# Reading a minibinder interface, change by change

The starting design is a 79-residue minibinder modelled against a DUF4325 domain-containing protein from Acidihalobacter ferrooxydans.

Target sequence: MKAGPLLRVSIMTTSSKTVFVSIKDLTEKFSTRAMGALVREKLLLDLSRHDKVVLDMGDIQMSPSFADECFGFLIVDLGLDTIRHRLSFVGADRQAKILLQHVMLRRSSNRSYAA

Starting binder sequence: SLLDLFFLDAAQIAEIVRDESSPEGLEAVKKLYERYEERYKRNGKGDRGFALFLQRLGEALAALEAERERERERERERE

The predicted pose of the binder on its target:
Amino acid sequence: MKAGPLLRVSIMTTSSKTVFVSIKDLTEKFSTRAMGALVREKLLLDLSRHDKVVLDMGDIQMSPSFADECFGFLIVDLGLDTIRHRLSFVGADRQAKILLQHVMLRRSSNRSYAA
Amino acid sequence: SLLDLFFLDAAQIAEIVRDESSPEGLEAVKKLYERYEERYKRNGKGDRGFALFLQRLGEALAALEAERERERERERERE
């Protein structure tokens, strides 16, 4: 059975404990805090439904504000230990990896001082 | 080491698919490999870490496919 308009859903959907999600299916824009917050909410929903999310970053480039709002504040919301075990990335190029690590580790350091 | 904190290598991806016995997961990894192979061809000498990751992902995918084929063969033998 072929359903042309649903190909994206077939690639990303899994009934298992782990889901593979492409960031390009969550947003077309990677430049603003508002978009970062929307993607963060979608990731939180996926994390509520699955034990682990593997996020394919593709070859996209993110602004620092998008990355911080989406992923930095995901660390603030859930903590480093939760994210280390339940969210993983594939496909990010070197610059995207550096930015992701920076925003998440910076926020994990700040969170450790929050009492 | 810092890159290892959040980023999966090919063996870890294969382990997820194998442990969950997920046909959907295997198909997702096949499509990921195809997309990344195209990215490698476009970029030529790209990131050496990406090239190694792609090589290892291809090897892991071949192993997963071989395991599935052996499982199907065993099922046919039980007719």

The binder's N-terminal loop lies along a target strand, where binder F6 and L8 form backbone hydrogen bonds with target F89. The side chains of F6 and F7 reach the neighbouring target helices. The binder's first two helices cover strand residues including target T18, F20 and V90, and extend to the loop at G91.

All structures and effects here come from a structural model, so they are plausible predictions that no experiment has checked. Each mutant is compared with the baseline, the best design so far, and its changes carry forward only if it replaces that baseline. Changes always refer to binder residues.

## 1. L8T, I16V and Y36R

What happens when L8T in the loop joins I16V and Y36R in the helices?

Prediction: Predicted affinity is far lower, and the model finds no reliable placement. In the baseline, L8 rests on target V54, S88 and V90, I16 meets target T18 and K52, and Y36 hydrogen-bonds to the backbone of target G91. The mutant trims two hydrophobic side chains and swaps a ring for a charge, but these effects cannot be separated.

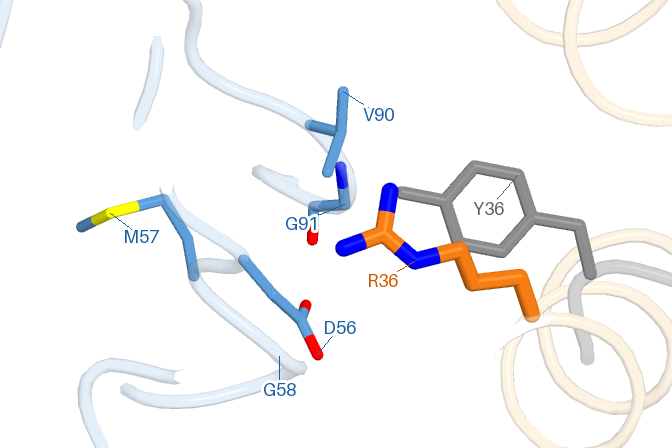
Y36R near target D56, V90 and G91, with the old side chain gray, the new one orange and target residues blue. Only one of the repeated predictions is pictured each time, with dashes for its possible hydrogen bonds; the discussion ignores those that don't recur across predictions.

## 2. R39E

What does reversing a charge in the second helix with R39E do?

Prediction: The change is predicted to diminish binding. R39 donates a hydrogen bond to the backbone of target G91, which a charged glutamate cannot do, and E39 finds no lasting partner. The nearby target acids D59 and D93 may also repel it.

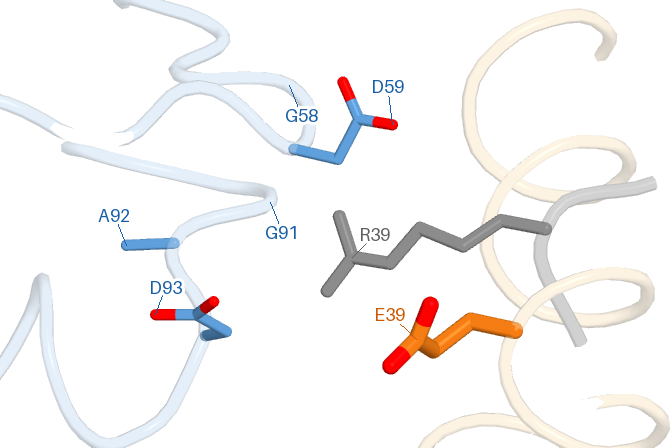
R39E beside target D59, G91 and D93.

## 3. L2V, L8R and L32I

How do L2V and L8R in the loop fare with L32I in the second helix?

Prediction: Predicted affinity decreases sharply, leaving the binder's position uncertain. L2 originally grazes target L105, while L8 and L32 both lie against target V90. Putting a charged arginine on that nonpolar surface is a plausible cost, though the other changes may contribute.

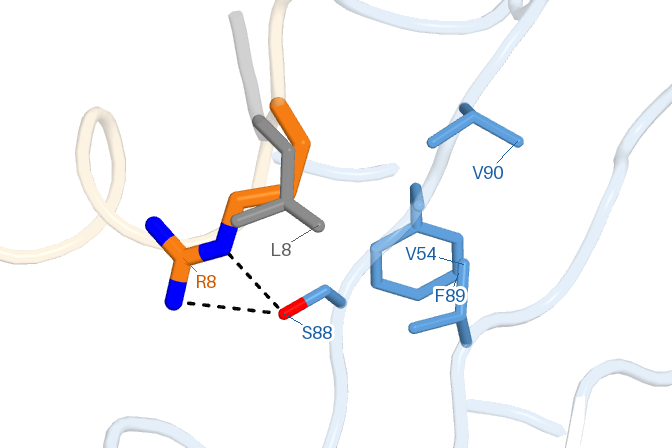
L8R beside target V54, S88, F89 and V90.

## 4. F6R, F7N and R39F

What follows from making the loop polar with F6R and F7N while adding a ring with R39F?

Prediction: The combination is predicted to diminish binding greatly, and no dependable arrangement emerges. In the baseline, F6 contacts target L80, I83, R84, F89 and M104, and F7 contacts target F89, K97, L100 and Q101. Polar replacements probably suit this largely hydrophobic patch poorly. R39F also removes the group that bonds to target G91, so the cause remains open.

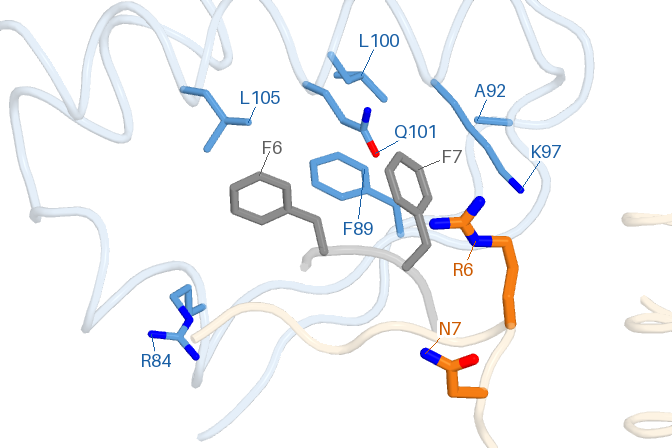
F6R and F7N, laid onto the earlier design's pose, near target R84, F89, K97 and L100.

## 5. L8P

What is the effect of L8P alone, where the loop meets the target strand?

Prediction: Predicted affinity is much lower, with no trustworthy model of the complex. Proline lacks an amide hydrogen and restricts backbone shape, so it probably disrupts the pairing with target F89. It also has less reach than leucine toward target V54 and V90.

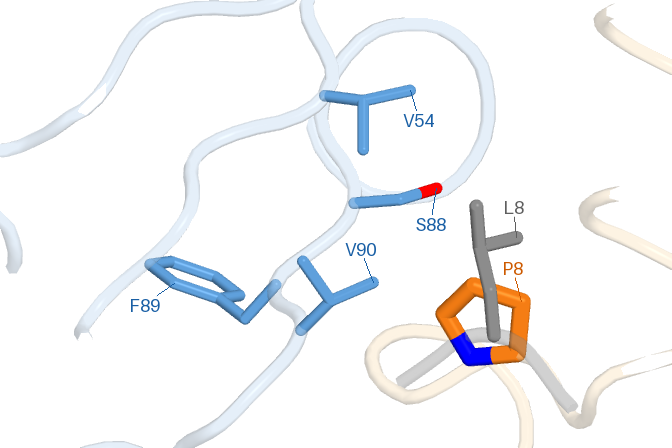
L8P next to target V54, F89 and V90.

## 6. E24N, V29I and Y36W

How does the second helix respond to E24N, V29I and Y36W?

Prediction: Predicted affinity decreases. Position 24 stays clear of the target, and I29 keeps valine's contact with target F20. W36 gives up target G91 to hydrogen-bond with D56 and lean on V90. Meanwhile, binder L32 loses its packing with target V90, E20 its packing with T18, and L3 its hydrogen bond to Q101. The added bulk may shift the binder, but no single change can be blamed.

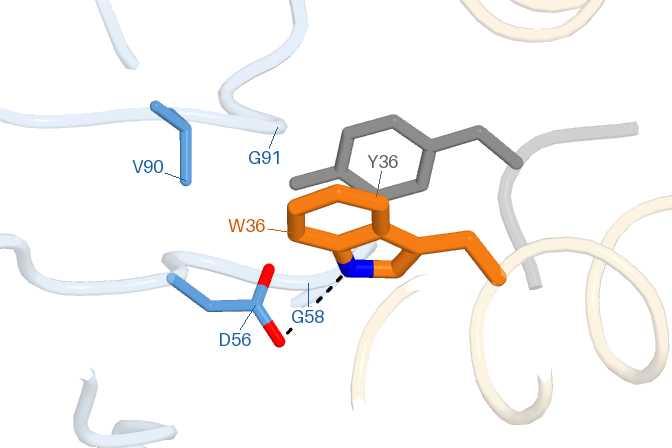
Y36W among target D56, G58, V90 and G91.

## 7. A28L

What does a larger side chain in the second helix, A28L, bring?

Prediction: A28L is predicted to diminish binding substantially. Alanine and leucine both touch target F20, so the contacts alone do not explain this. The gap may fit a methyl group, with leucine forcing the helix outward.

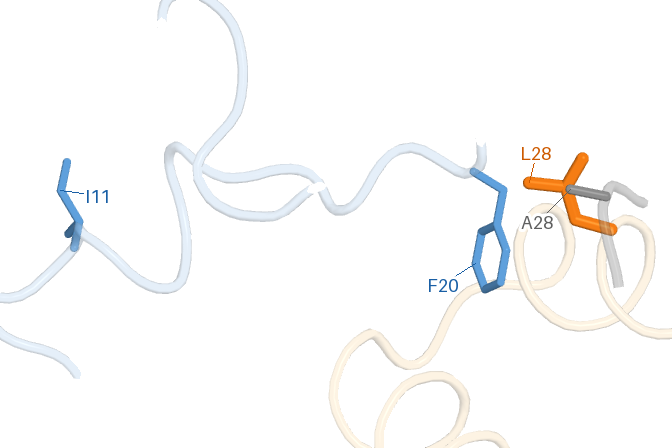
A28L near target I11 and F20.

## 8. F7Y, L8F and I16K

What comes of combining F7Y and L8F in the loop with I16K in the first helix?

Prediction: Predicted affinity decreases steeply, and the model cannot settle on a binding position. F7Y adds a hydroxyl to the ring that meets target F89 and L100, and L8F adds bulk over target V54 and V90. I16K places a positive charge beside target K52. Any of these could be responsible.

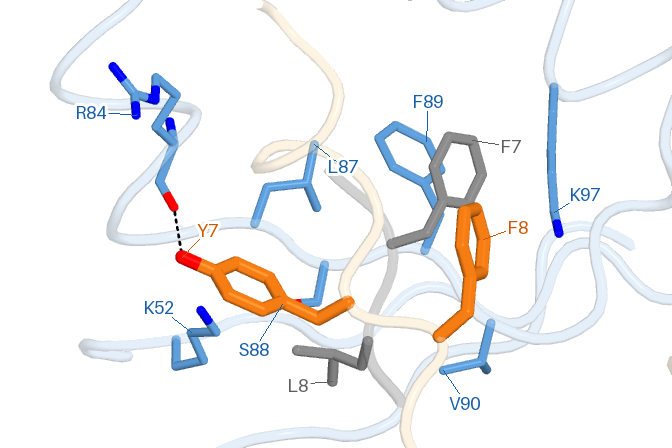
L8F and F7Y near target K52, F89, V90 and K97.

## 9. L3M, F7M and L8F

How does the loop fare with the hydrophobic changes L3M, F7M and L8F?

Prediction: Here predicted affinity is far lower, without a convincing placement. Flexible methionines replace L3, which meets target Q101, and F7, which meets target F89 and L100. Hydrophobic character alone seems insufficient, so shape probably matters. L8F is shared with mutant 8, but neither mutant isolates it.

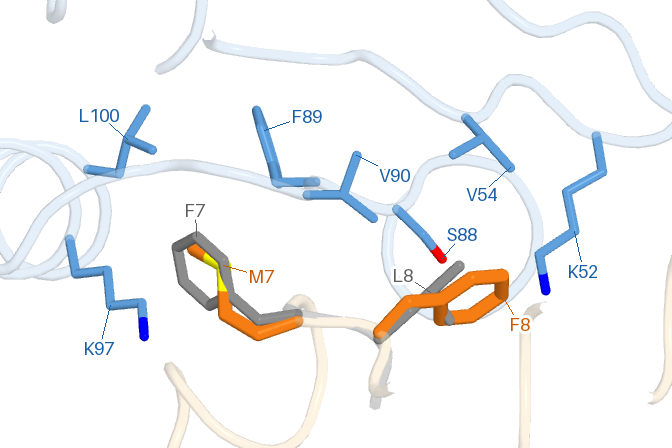
L8F and F7M near target V54, F89, V90 and L100.

## 10. L5D

What happens when L5D puts an acid in the loop?

Prediction: L5D is predicted to boost binding, and this mutant becomes the baseline. Leucine only brushes target R84, whereas aspartate forms a salt bridge with it. That charge pairing appears to outweigh the loss of binder L3's backbone hydrogen bond to target Q101.

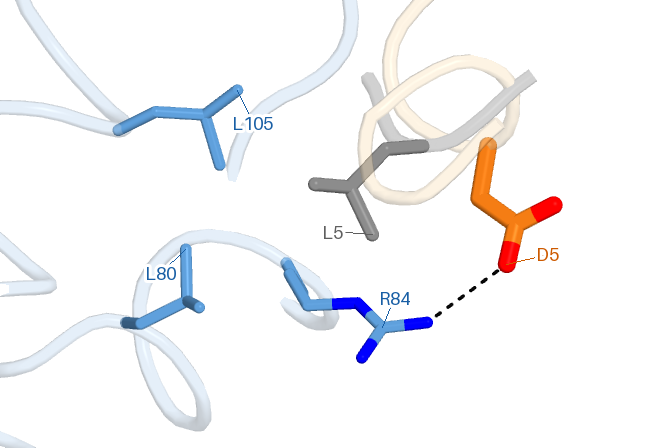
L5D near target L80, R84 and L105.

## 11. V29A

With D5 in place, what does shortening a second-helix side chain through V29A do?

Prediction: Predicted affinity decreases markedly. Valine sits against the ring of target F20, but alanine makes no sustained contact with the target. The missing methyl groups probably leave a hole in the hydrophobic packing.

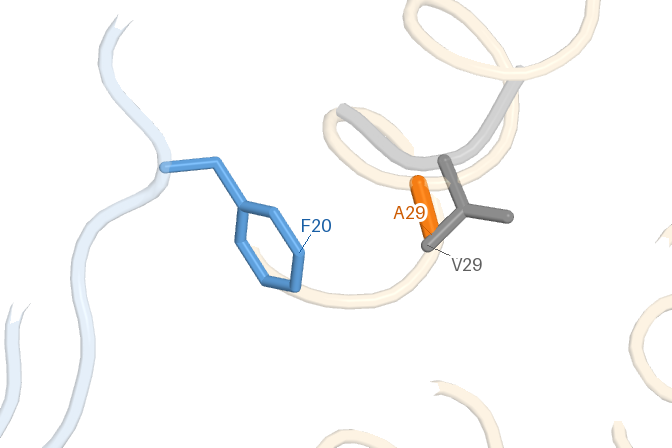
V29A beside target F20.

## 12. F6L

What is the result of exchanging a loop ring for a branched chain with F6L?

Prediction: Predicted affinity is higher, so F6L joins L5D in the baseline. Leucine keeps the packing with target I83, F89 and M104 and the backbone bond to F89, while giving up L80 and R84. The contacts do not account for the gain, although a smaller hydrophobic group may fit with less strain.

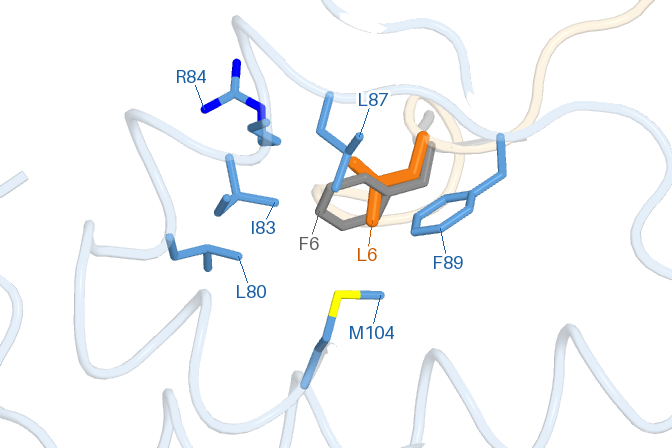
F6L among target L80, I83, R84, F89 and M104.

## 13. E20D

How does E20D, a shorter acid in the first helix, compare?

Prediction: Predicted affinity is essentially unchanged, and the baseline keeps E20. Glutamate hydrogen-bonds to both the side chain and backbone of target T18 and touches K17. Aspartate retains only the K17 contact. Keeping a negative charge near that lysine may matter more than the exact bonds.

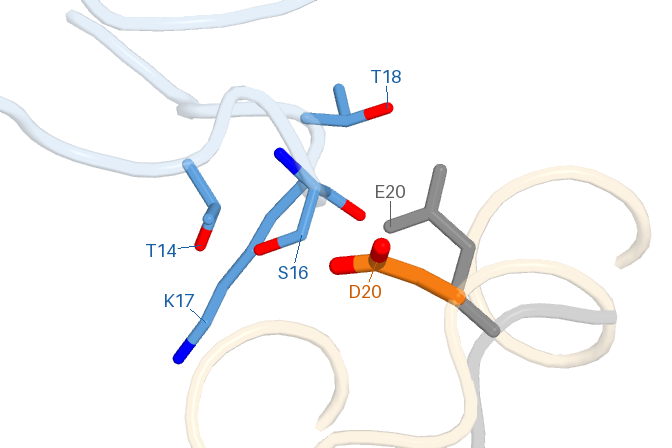
E20D near target K17 and T18.

## 14. V29A

What does V29A do in a baseline carrying both D5 and L6?

Prediction: The change is again predicted to diminish binding greatly. As in mutant 11, alanine loses valine's contact with target F20. The altered loop apparently does not compensate for a gap under the second helix.

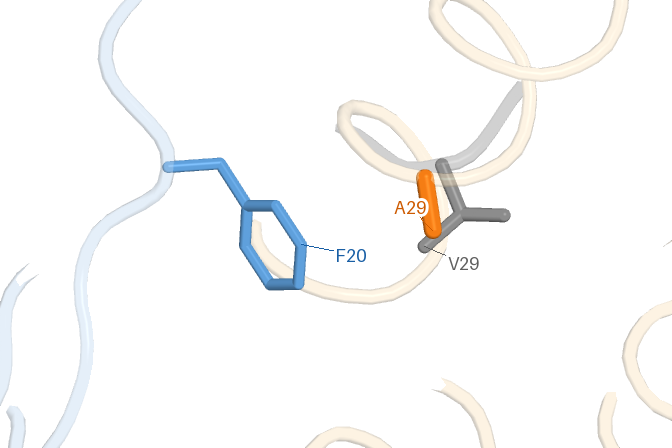
V29A next to target F20.

## 15. A28G

What follows when A28G removes a methyl group from the second helix?

Prediction: Predicted affinity is lower. Alanine rests on target F20, which glycine scarcely reaches, and glycine also tends to destabilize helices. Together with the larger loss for A28L, this suggests a space suited to a small side chain.

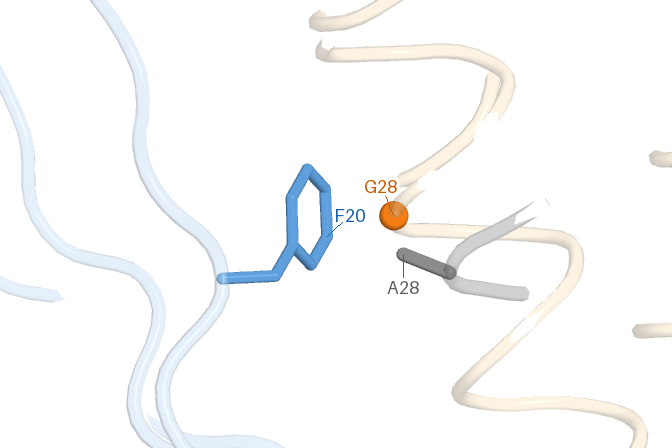
A28G beside target F20.

## 16. E20R

How does the first helix take the charge reversal E20R?

Prediction: Predicted affinity decreases by a wide margin. Arginine loses glutamate's hydrogen bonds to target T18 and only skims S15 and T18. Since aspartate loses those bonds in mutant 13 with no evident penalty, the likelier causes are arginine's bulk or its positive charge near target K17.

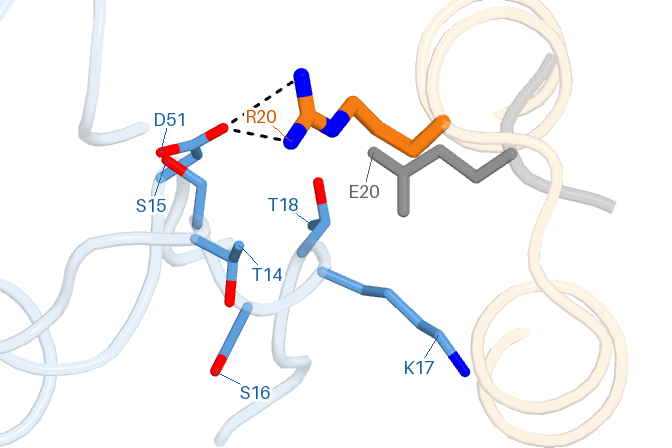
E20R near target S15, K17 and T18.

## 17. I13F

What does an aromatic ring in the first helix, I13F, contribute?

Prediction: I13F is predicted to diminish binding severely. In this baseline, I13 touches target F20 and V90, and phenylalanine adds V54. Binder I16 gains target F20, and R39 gains a salt bridge to target D93. However, binder L8 loses target V90, I16 loses T18, and E20 loses its bond to the T18 backbone. The ring seems to make room at its neighbours' expense.

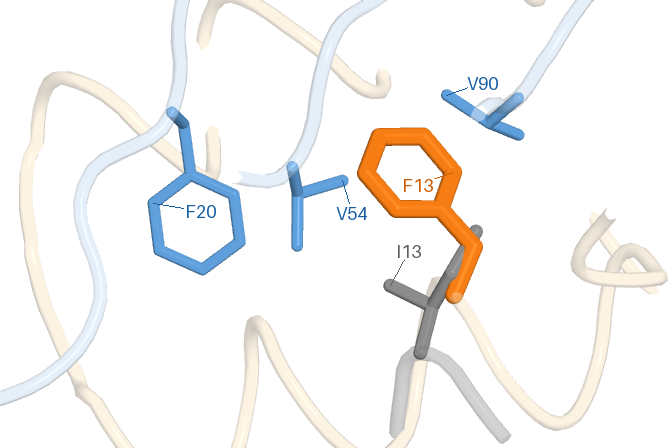
I13F among target F20, V54 and V90.

## 18. E20D, Y36Q and E37V

What happens when E20D in the first helix accompanies Y36Q and E37V in the second?

Prediction: Predicted affinity increases, and the baseline takes all three changes. D20 here keeps the hydrogen bonds to target T18, though not the K17 contact. In the preceding baseline, Y36 bonds to target D56 and lies against D56, G58 and G91, and the slimmer Q36 keeps just the bond. Position 37 has no persistent target contact either way. Binder I16 gains target F20 and K52, and R39 regains the G91 backbone.

E20D alone is neutral in mutant 13, so the gain probably involves Y36Q, E37V or the combination.

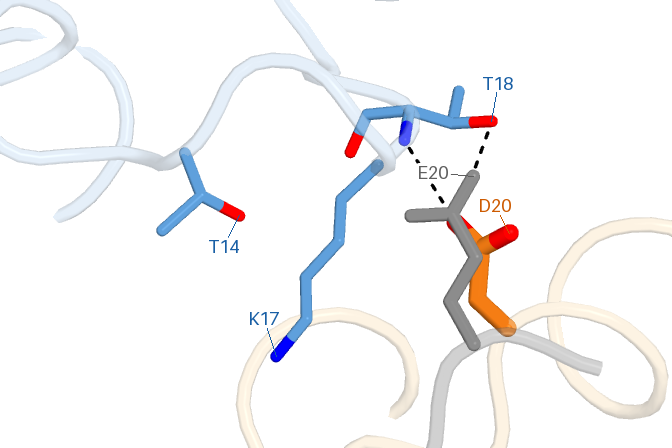
E20D near target T14, K17 and T18.

## The final design

Mutant 18 is the best design overall, carrying L5D, F6L, E20D, Y36Q and E37V. Its predicted affinity is far higher than the starting design's, and the model places it with confidence.

Final binder sequence: SLLDDLFLDAAQIAEIVRDDSSPEGLEAVKKLYERQVERYKRNGKGDRGFALFLQRLGEALAALEAERERERERERERE

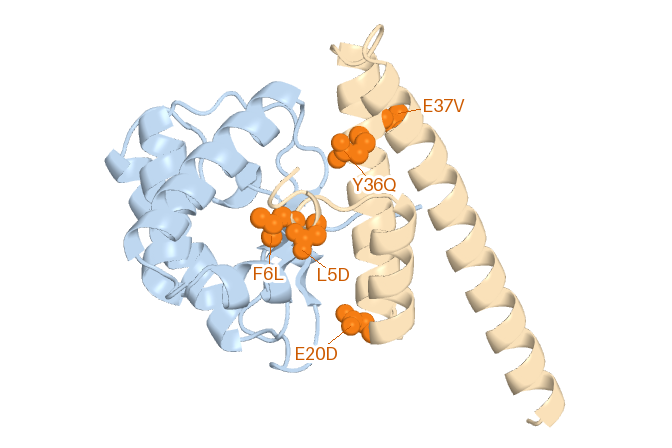
The final complex, with the target pale blue, the binder pale orange and side chains that differ from the start as orange spheres.

## What this target wants

The predictions favor a loop that pairs its backbone with target F89 through binder positions 6 and 8. Leucine is preferred to phenylalanine at 6, and aspartate at 5 supplies a partner for target R84. F7 and L8 are worth keeping, though apart from L8P their replacements appear only in combinations.

Around target F20 and V90, the predictions favor closely sized hydrophobic side chains: isoleucine at binder position 13, alanine at 28 and valine at 29, with I16 and L32 alongside. At the polar edges, they favor an acid at 20 near target K17 and T18, and arginine at 39 for the backbone of target G91. Glutamine at 36 bonds to target D56, although its own contribution is unresolved.

The changes they disfavor are proline at 8, extra bulk at 13 or 28, smaller side chains at 28 or 29, and charge reversal at 20 or 39.